# Recognizing a DUF1573 domain with a minibinder

The target is a DUF1573 domain-containing protein from Saprospirales, and the sequence shown may be just one domain of it.

Target sequence: MNFKETTLDYGEIEQGSEPLRKFKFTNTGDAPLIISNASGSCGCTVPEWPKEPIAPGKSSTIDVRYDTNRPGAFTKTVTLTSNEEGKTKVLTIKGIVKTKPQPESAPAIQNSPLGAPQKSNVKG

The starting design is a 67-residue minibinder: SPEIVTFEVAGKTFRVPASWGEKTIKGQKDAIEKMAKENPEVFEKYKDRYQKVFDEEIKKAEEKAKQ

Predicted structure:
């Protein structure tokens, strides 16, 4: 299988941002491509692969979801196993998840002194 | 030589073009075996689709042989 790129950089993203990135590939071989497994380097990295064989000359994607609720820099891999002899393919995702302003960093933040009240009309 | 080679994985027989050659056919079998072992639910759901794609490859090989 031939990937246009084997590394995708999420860049600097906010916590909880869209987790999905796609690695496009083409079966440049002479026989159907069968991907038997895709495995992330951690539970935070969840691959989805096409379950049916990819005919010669056809293209598809490996869909990868990173848990963007995990703050900080990351570099994770997806290992693909296929009918292509002698080669395991490894895809890499990387990026930096910036923390959101944390509403529970202190109790006062949740109840701001200028008061977004929890309940309308509480005030008499 | 036969136009079709068969092999079995997890109780299902697959048919593929003999023209792929022994090395390519072994690669196909090994990948399906690995999928059946590591992702048995996927294998059970998709195994008939595998033969569907192989049937199209058999047709291609037959059409090429007519040339």

The site is made mostly of loops. One stretch of the target runs from D30 through P32 and I34 to the strand residues S36 and N37. Another runs from W49 through K51, E52 and P53 to P56, and N83 and E85 lie in a further loop. The binder meets this surface with two helices and nearby loops.

None of these binders was made or tested, so all structures and outcomes are computed predictions. Every edit is in the binder, and each mutant is compared with its parent, the best design up to that point.

## 1. Y50A

Binder Y50, in helix 2, rests on target I34 and P53 and hydrogen bonds to the backbone of target K51. With alanine here, predicted binding is weaker.

The alanine keeps only the contact with target P53. Binder Q28 and F54 pick up some packing, but this apparently cannot replace a ring that spans both stretches of the site.

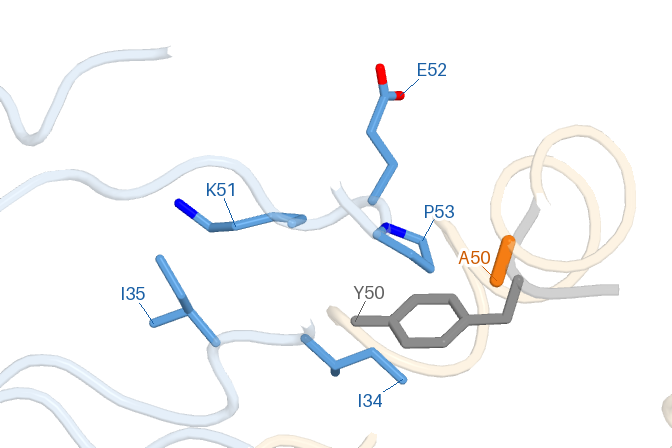
Y50A beside target I34, K51 and P53, with the old side chain in gray, the new one in orange and target residues in blue. Each close-up shows one of several predicted models, with close polar atoms joined by dashes; the description keeps to bonds found in a majority of the models.

## 2. Y46E

One turn earlier in helix 2, binder Y46 lies against target K51 and E52. The edit is predicted to be damaging.

Glutamate still touches target K51 but loses E52. A broad ring can cover the hydrocarbon portions of both side chains, whereas a carboxylate offers less surface and may be repelled by target E52.

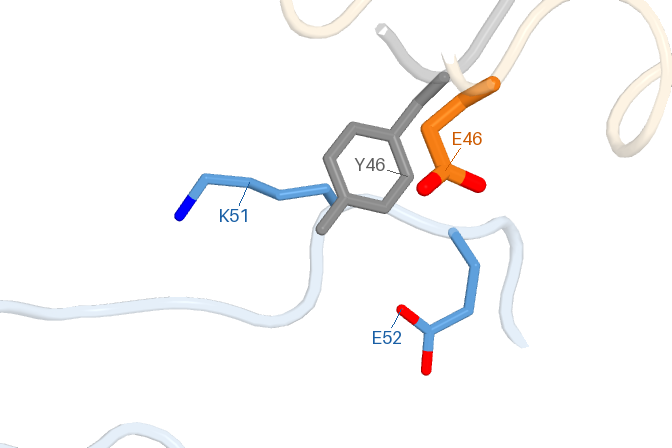
Y46E with target K51 and E52.

## 3. G27S, M35W and R49M

In helix 1, binder G27 grazes target N83 and binder M35 sits on target S36. Binder R49, in helix 2, packs against target E52 and forms a salt bridge with it. The mutant underperforms by a wide margin in silico.

No reliable bound arrangement emerges. The tryptophan may be too bulky, the serine may crowd a close approach, or the arginine may be missed, but these effects cannot be separated.

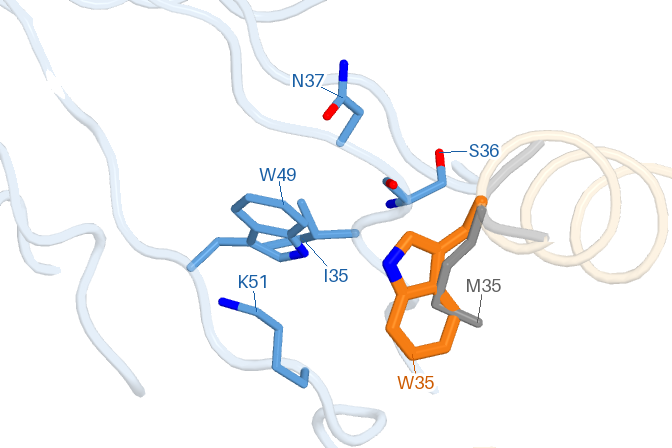
M35W, laid onto the parent's pose, near target S36, N37, W49 and K51.

## 4. E57K

Binder E57, in helix 2, lies against target P32 and P56. Reversing its charge is predicted to be severely harmful.

The binder can no longer be placed on the target with confidence. Contacts with prolines do not explain such a strong response. The glutamate may matter for the binder's own structure or for its charge balance.

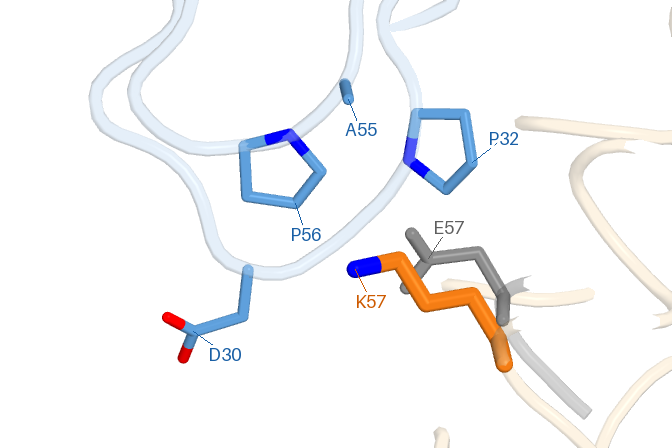
E57K with target D30, P32, A55 and P56.

## 5. R49Y

This mutant changes only binder R49, the salt-bridge partner of target E52. The modelled interaction gets weaker.

Tyrosine packs on target E52 but cannot pair with its charge. Binder Q28 gains a contact with target N83 and binder A31 a backbone hydrogen bond to target S36, while binder Y50 loses target I34. The cost could lie in this rearrangement as much as in the missing charge.

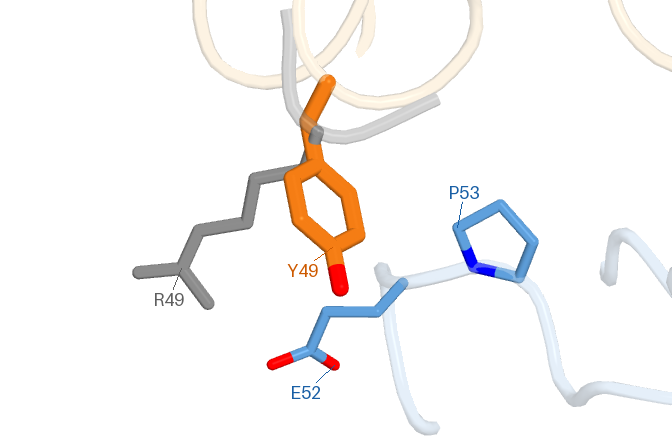
R49Y with target E52 and P53.

## 6. N39D

Binder N39, in the loop between the helices, hydrogen bonds to target N37 and the backbone of target S36, and touches target W49. Aspartate is predicted to be tolerated, with about the same outcome as the parent, and is not carried forward.

The new residue makes no lasting target contact, and binder M35 also loses target S36. The asparagine's hydrogen bonds therefore seem to add little, perhaps because water can satisfy the same groups.

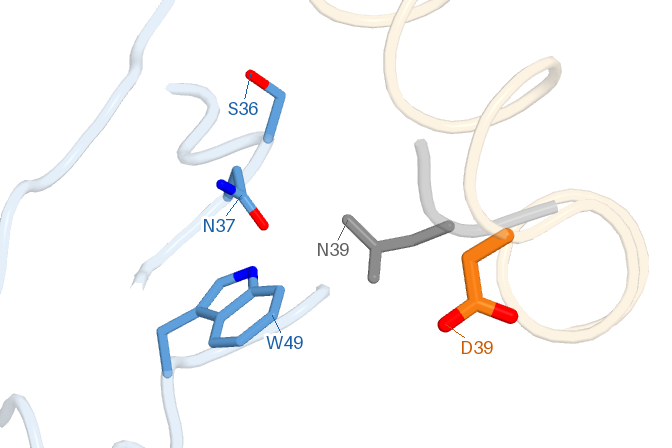
N39D with target S36, N37 and W49.

## 7. K23S, G27T and V53S

Binder K23 and G27, in helix 1, only brush target E85 and N83, respectively. Binder V53, in helix 2, sits against target P32 and P53. Predicted binding is much weaker for this mutant.

The complex has no dependable geometry. Putting a hydroxyl against nonpolar proline rings is a plausible cause, as is crowding at binder position 27, but neither edit is examined alone.

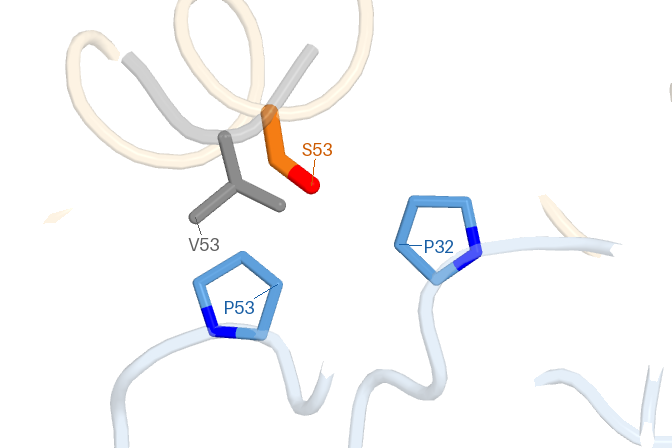
V53S with target P32 and P53.

## 8. F54M

The ring of binder F54, in helix 2, covers target P32 and I34. Methionine is predicted to be highly damaging.

It makes only glancing contact with either residue. Since both side chains are hydrophobic, shape is the likely difference: a flat, rigid ring can lie against a proline and support the surrounding binder residues better than a flexible chain.

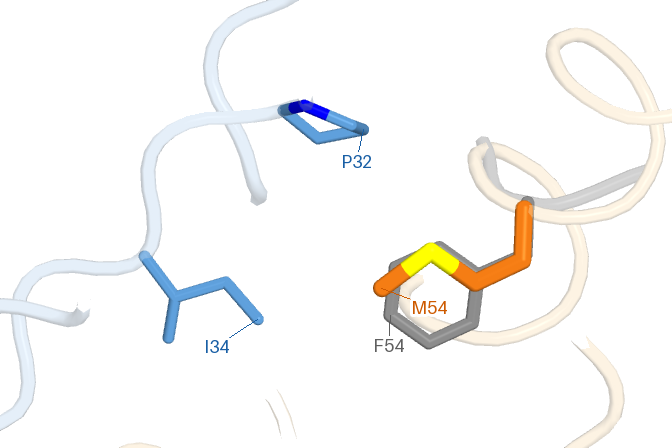
F54M with target P32 and I34.

## 9. A31F

The methyl group of binder A31, in helix 1, fits against target I34 and N83. With phenylalanine, the modelled interaction gets far weaker.

No convincing bound structure is found. The helix probably passes so close to the target here that a ring cannot fit without pushing the partners apart.

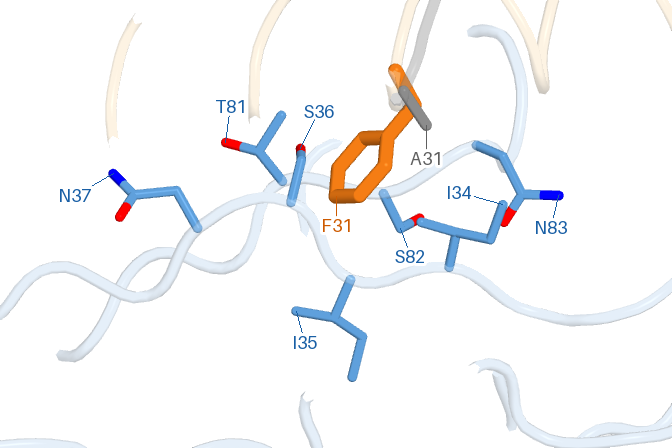
A31F, laid onto the parent's pose, among target I34, S36, T81 and N83.

## 10. W20M, A31L and V53I

Binder W20, in a loop, lies on target A31 and P32. Binder A31 meets target I34 and N83, and binder V53 meets target P32 and P53. In silico, the mutant falls far short of the parent.

Its placement is uncertain, although all the new residues are hydrophobic. Leucine may overfill binder position 31, as phenylalanine seems to, but the other edits could also contribute.

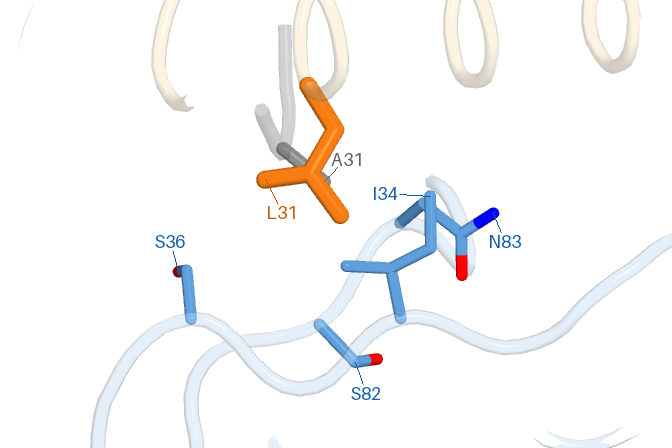
A31L with target I34, S36, S82 and N83.

## 11. K23H

Binder K23, in helix 1, lies just within reach of target E85. Histidine is predicted to be harmless but no real improvement, so the parent stands.

It touches target E85 just as lightly, and binder A31 gains a backbone hydrogen bond to target S36. This peripheral position appears to allow some freedom.

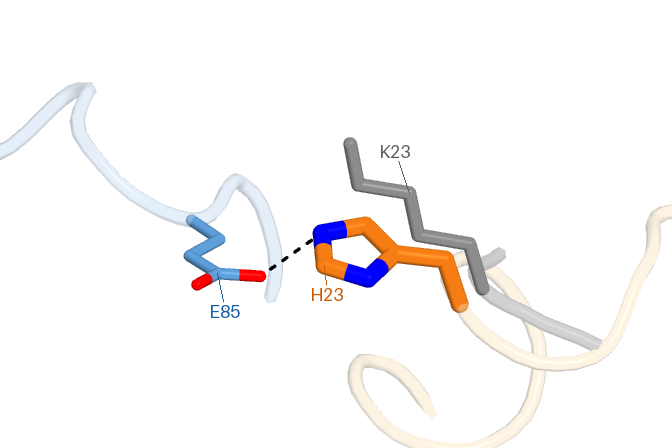
K23H with target E85.

## 12. W20A, A31G and E38Y

Binder W20 covers target A31 and P32, binder A31 packs against target I34 and N83, and binder E38, in helix 1, hydrogen bonds to target N37. Together the edits are predicted to be very harmful.

The model does not settle on a trustworthy complex. Alanine and glycine both remove nonpolar surface, and glycine may also loosen the helix. The share due to each edit, including the tyrosine, is unknown.

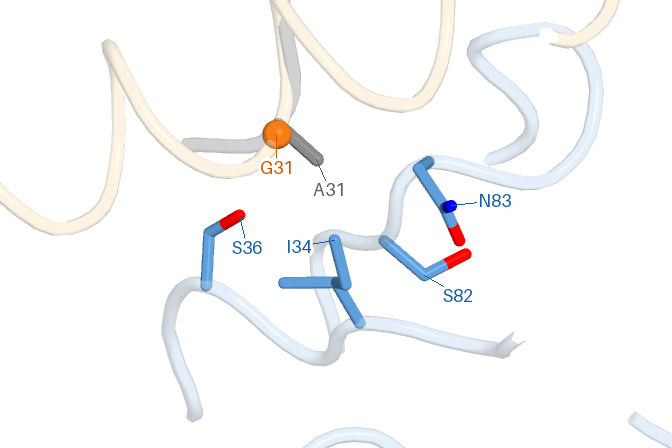
A31G with target I34, S36, S82 and N83.

## 13. Q28V

Binder Q28, in helix 1, hydrogen bonds to the backbone of target P32. The valine mutant outperforms the parent in silico and takes its place.

The hydrogen bond is gone, and valine only skims target P32, I34 and N83, so the contacts alone do not explain the gain. A compact nonpolar group may suit this largely hydrophobic patch better than a long amide that must shed water.

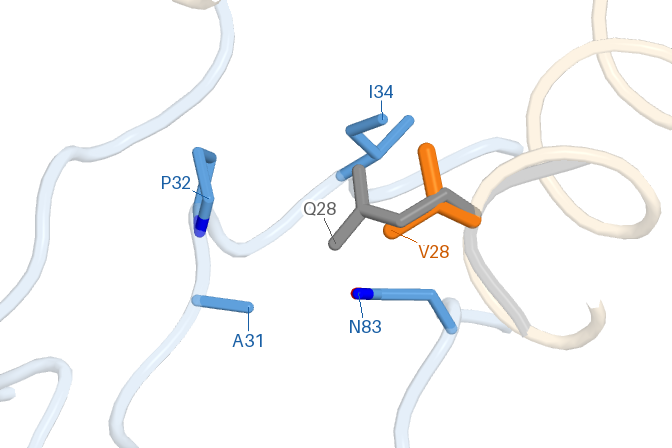
Q28V with target A31, P32, I34 and N83.

## 14. P2S

Binder P2, in a loop at the N terminus, has no persistent contact with the target. On the parent carrying Q28V, serine makes predicted binding weaker.

The serine also stays clear of the target, and binder V28 now packs on target I34. Nothing in these contacts accounts for the loss, which may arise within the binder.

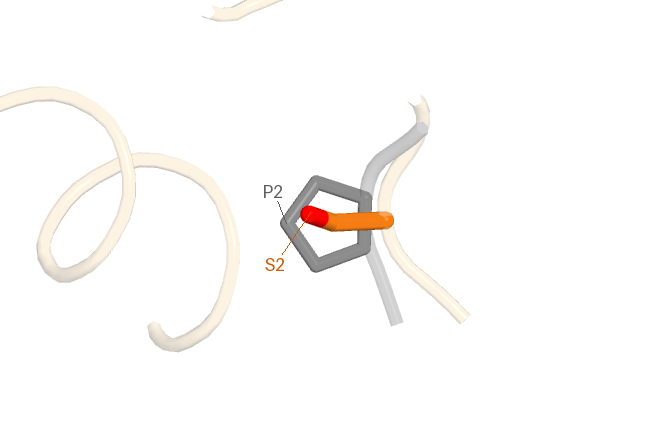
P2S, with no target residue close enough to be drawn.

## 15. V42Q

Binder V42, in helix 2, leans on target K51. The mutant underperforms in silico.

Glutamine retains that contact and binder V28 gains packing on target I34, but binder N39 loses its hydrogen bond to the target S36 backbone. That bond seemed dispensable in N39D, so a likelier reason is that the hydrocarbon stem of the lysine prefers a nonpolar neighbor.

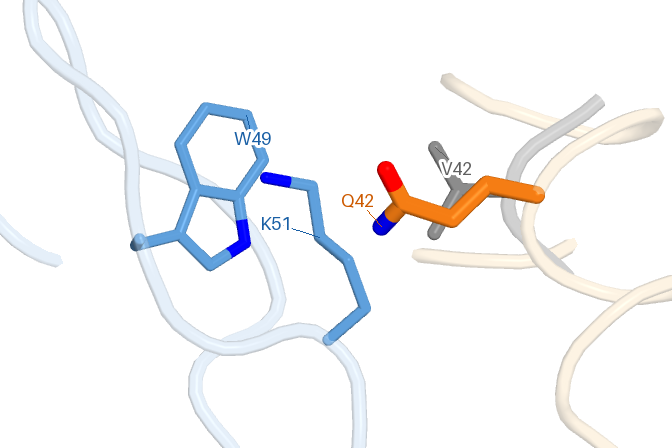
V42Q with target W49 and K51.

## 16. E3D, N39Y and V42L

Binder E3, in the N-terminal loop, makes no regular target contact. Binder N39 hydrogen bonds to target S36 and N37 and touches target W49, while binder V42 meets target K51. The combination is predicted to be advantageous, and all three edits join Q28V in the new parent.

Tyrosine gives up the bond to target S36 but still hydrogen bonds to target N37, and packs on both N37 and W49. Leucine stays on target K51, and aspartate remains away from the interface. Broader nonpolar coverage could explain the gain, though no single edit can be credited.

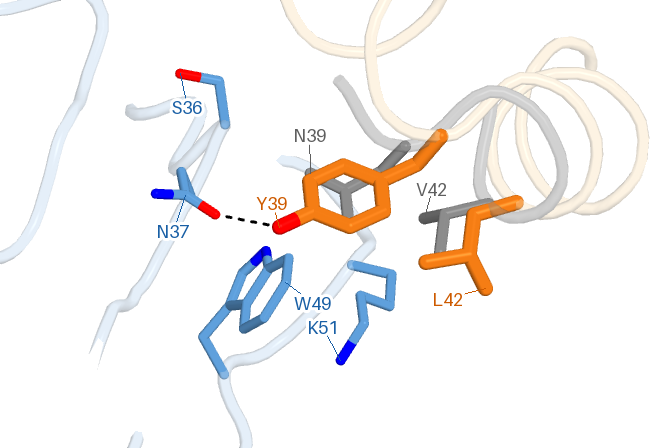
N39Y and V42L with target S36, N37, W49 and K51.

## 17. I32A

Binder I32, in helix 1, packs against target I34. With alanine the modelled interaction gets stronger, and the mutant becomes the parent.

Alanine hardly reaches target I34, and binder F54 loses its packing there too. Also gone are the salt bridge from binder R49 to target E52 and the hydrogen bond from binder Y50 to the target K51 backbone. These losses do not explain an improvement. Alanine favors helices and may let the binder settle with less strain.

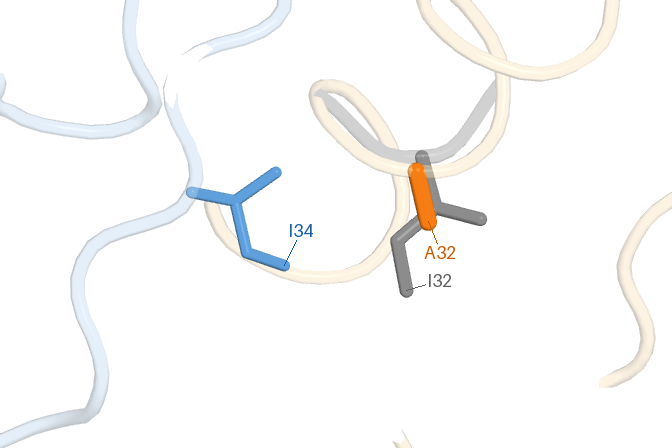
I32A with target I34.

## 18. E57F

In the parent, binder E57 still lies on target P32 and P56. Phenylalanine is predicted to be harmful, so the glutamate stays.

The ring keeps those contacts and adds target A31, while binder V53 loses target A55. As lysine also fares poorly here, glutamate may play a role that packing does not reveal.

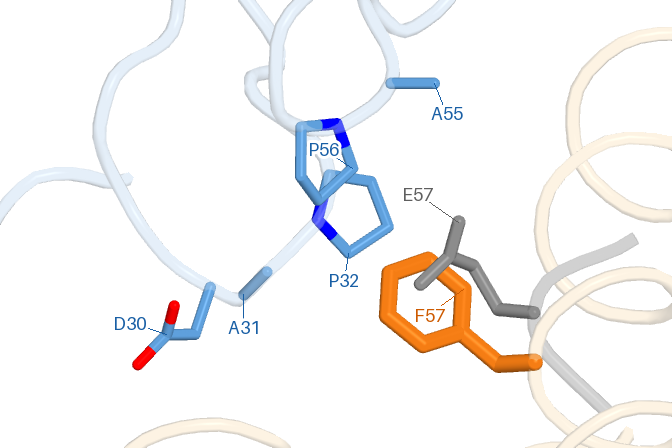
E57F with target A31, P32, A55 and P56.

## What this target wants from a binder

The best design is mutant 17, which carries E3D, Q28V, I32A, N39Y and V42L. Its interface is modelled with confidence, and its predicted binding is much stronger than that of the starting design.

Final sequence: SPDIVTFEVAGKTFRVPASWGEKTIKGVKDAAEKMAKEYPELFEKYKDRYQKVFDEEIKKAEEKAKQ

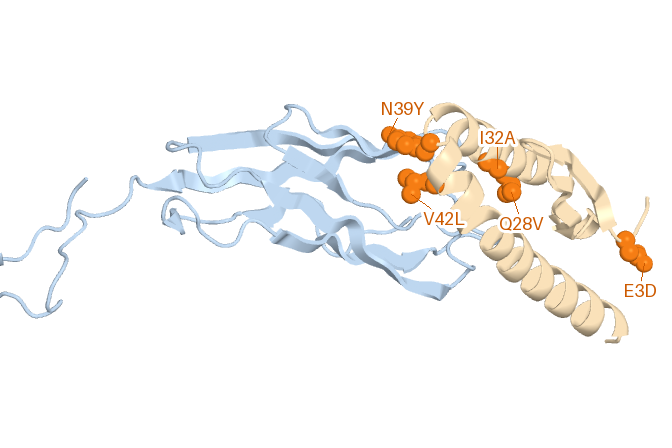
The final complex, with the target in pale blue, the binder in pale orange and the side chains that differ from the start as orange spheres.

The predictions favor close, mainly nonpolar coverage of target P32, I34 and P53. Binder Y50 and F54 supply aromatic rings that alanine and methionine, respectively, cannot replace. Binder W20 and V53 add to this surface, although they are changed only alongside other edits. Helix 1 does best with compact residues facing the patch: valine at 28 and alanine at 31 and 32.

Along target K51 and E52, the predictions favor tyrosine at binder position 46, arginine at 49 and a nonpolar residue at 42. Tyrosine at 39, against target N37 and W49, is favored in combination with leucine at 42 and aspartate at 3. Binder E57 and P2 are best retained, for reasons the contacts leave open. Binder K23 forms a salt bridge with target E85 in the final model, though histidine is tolerated in the starting design.

The changes to avoid are bulk at binder position 31, loss of the rings at 46, 50 and 54, glutamine at 42, and lysine or phenylalanine at 57. Individual hydrogen bonds and salt bridges are a poor guide here, since predicted binding can improve as they disappear. The fit of the side chains appears to matter more.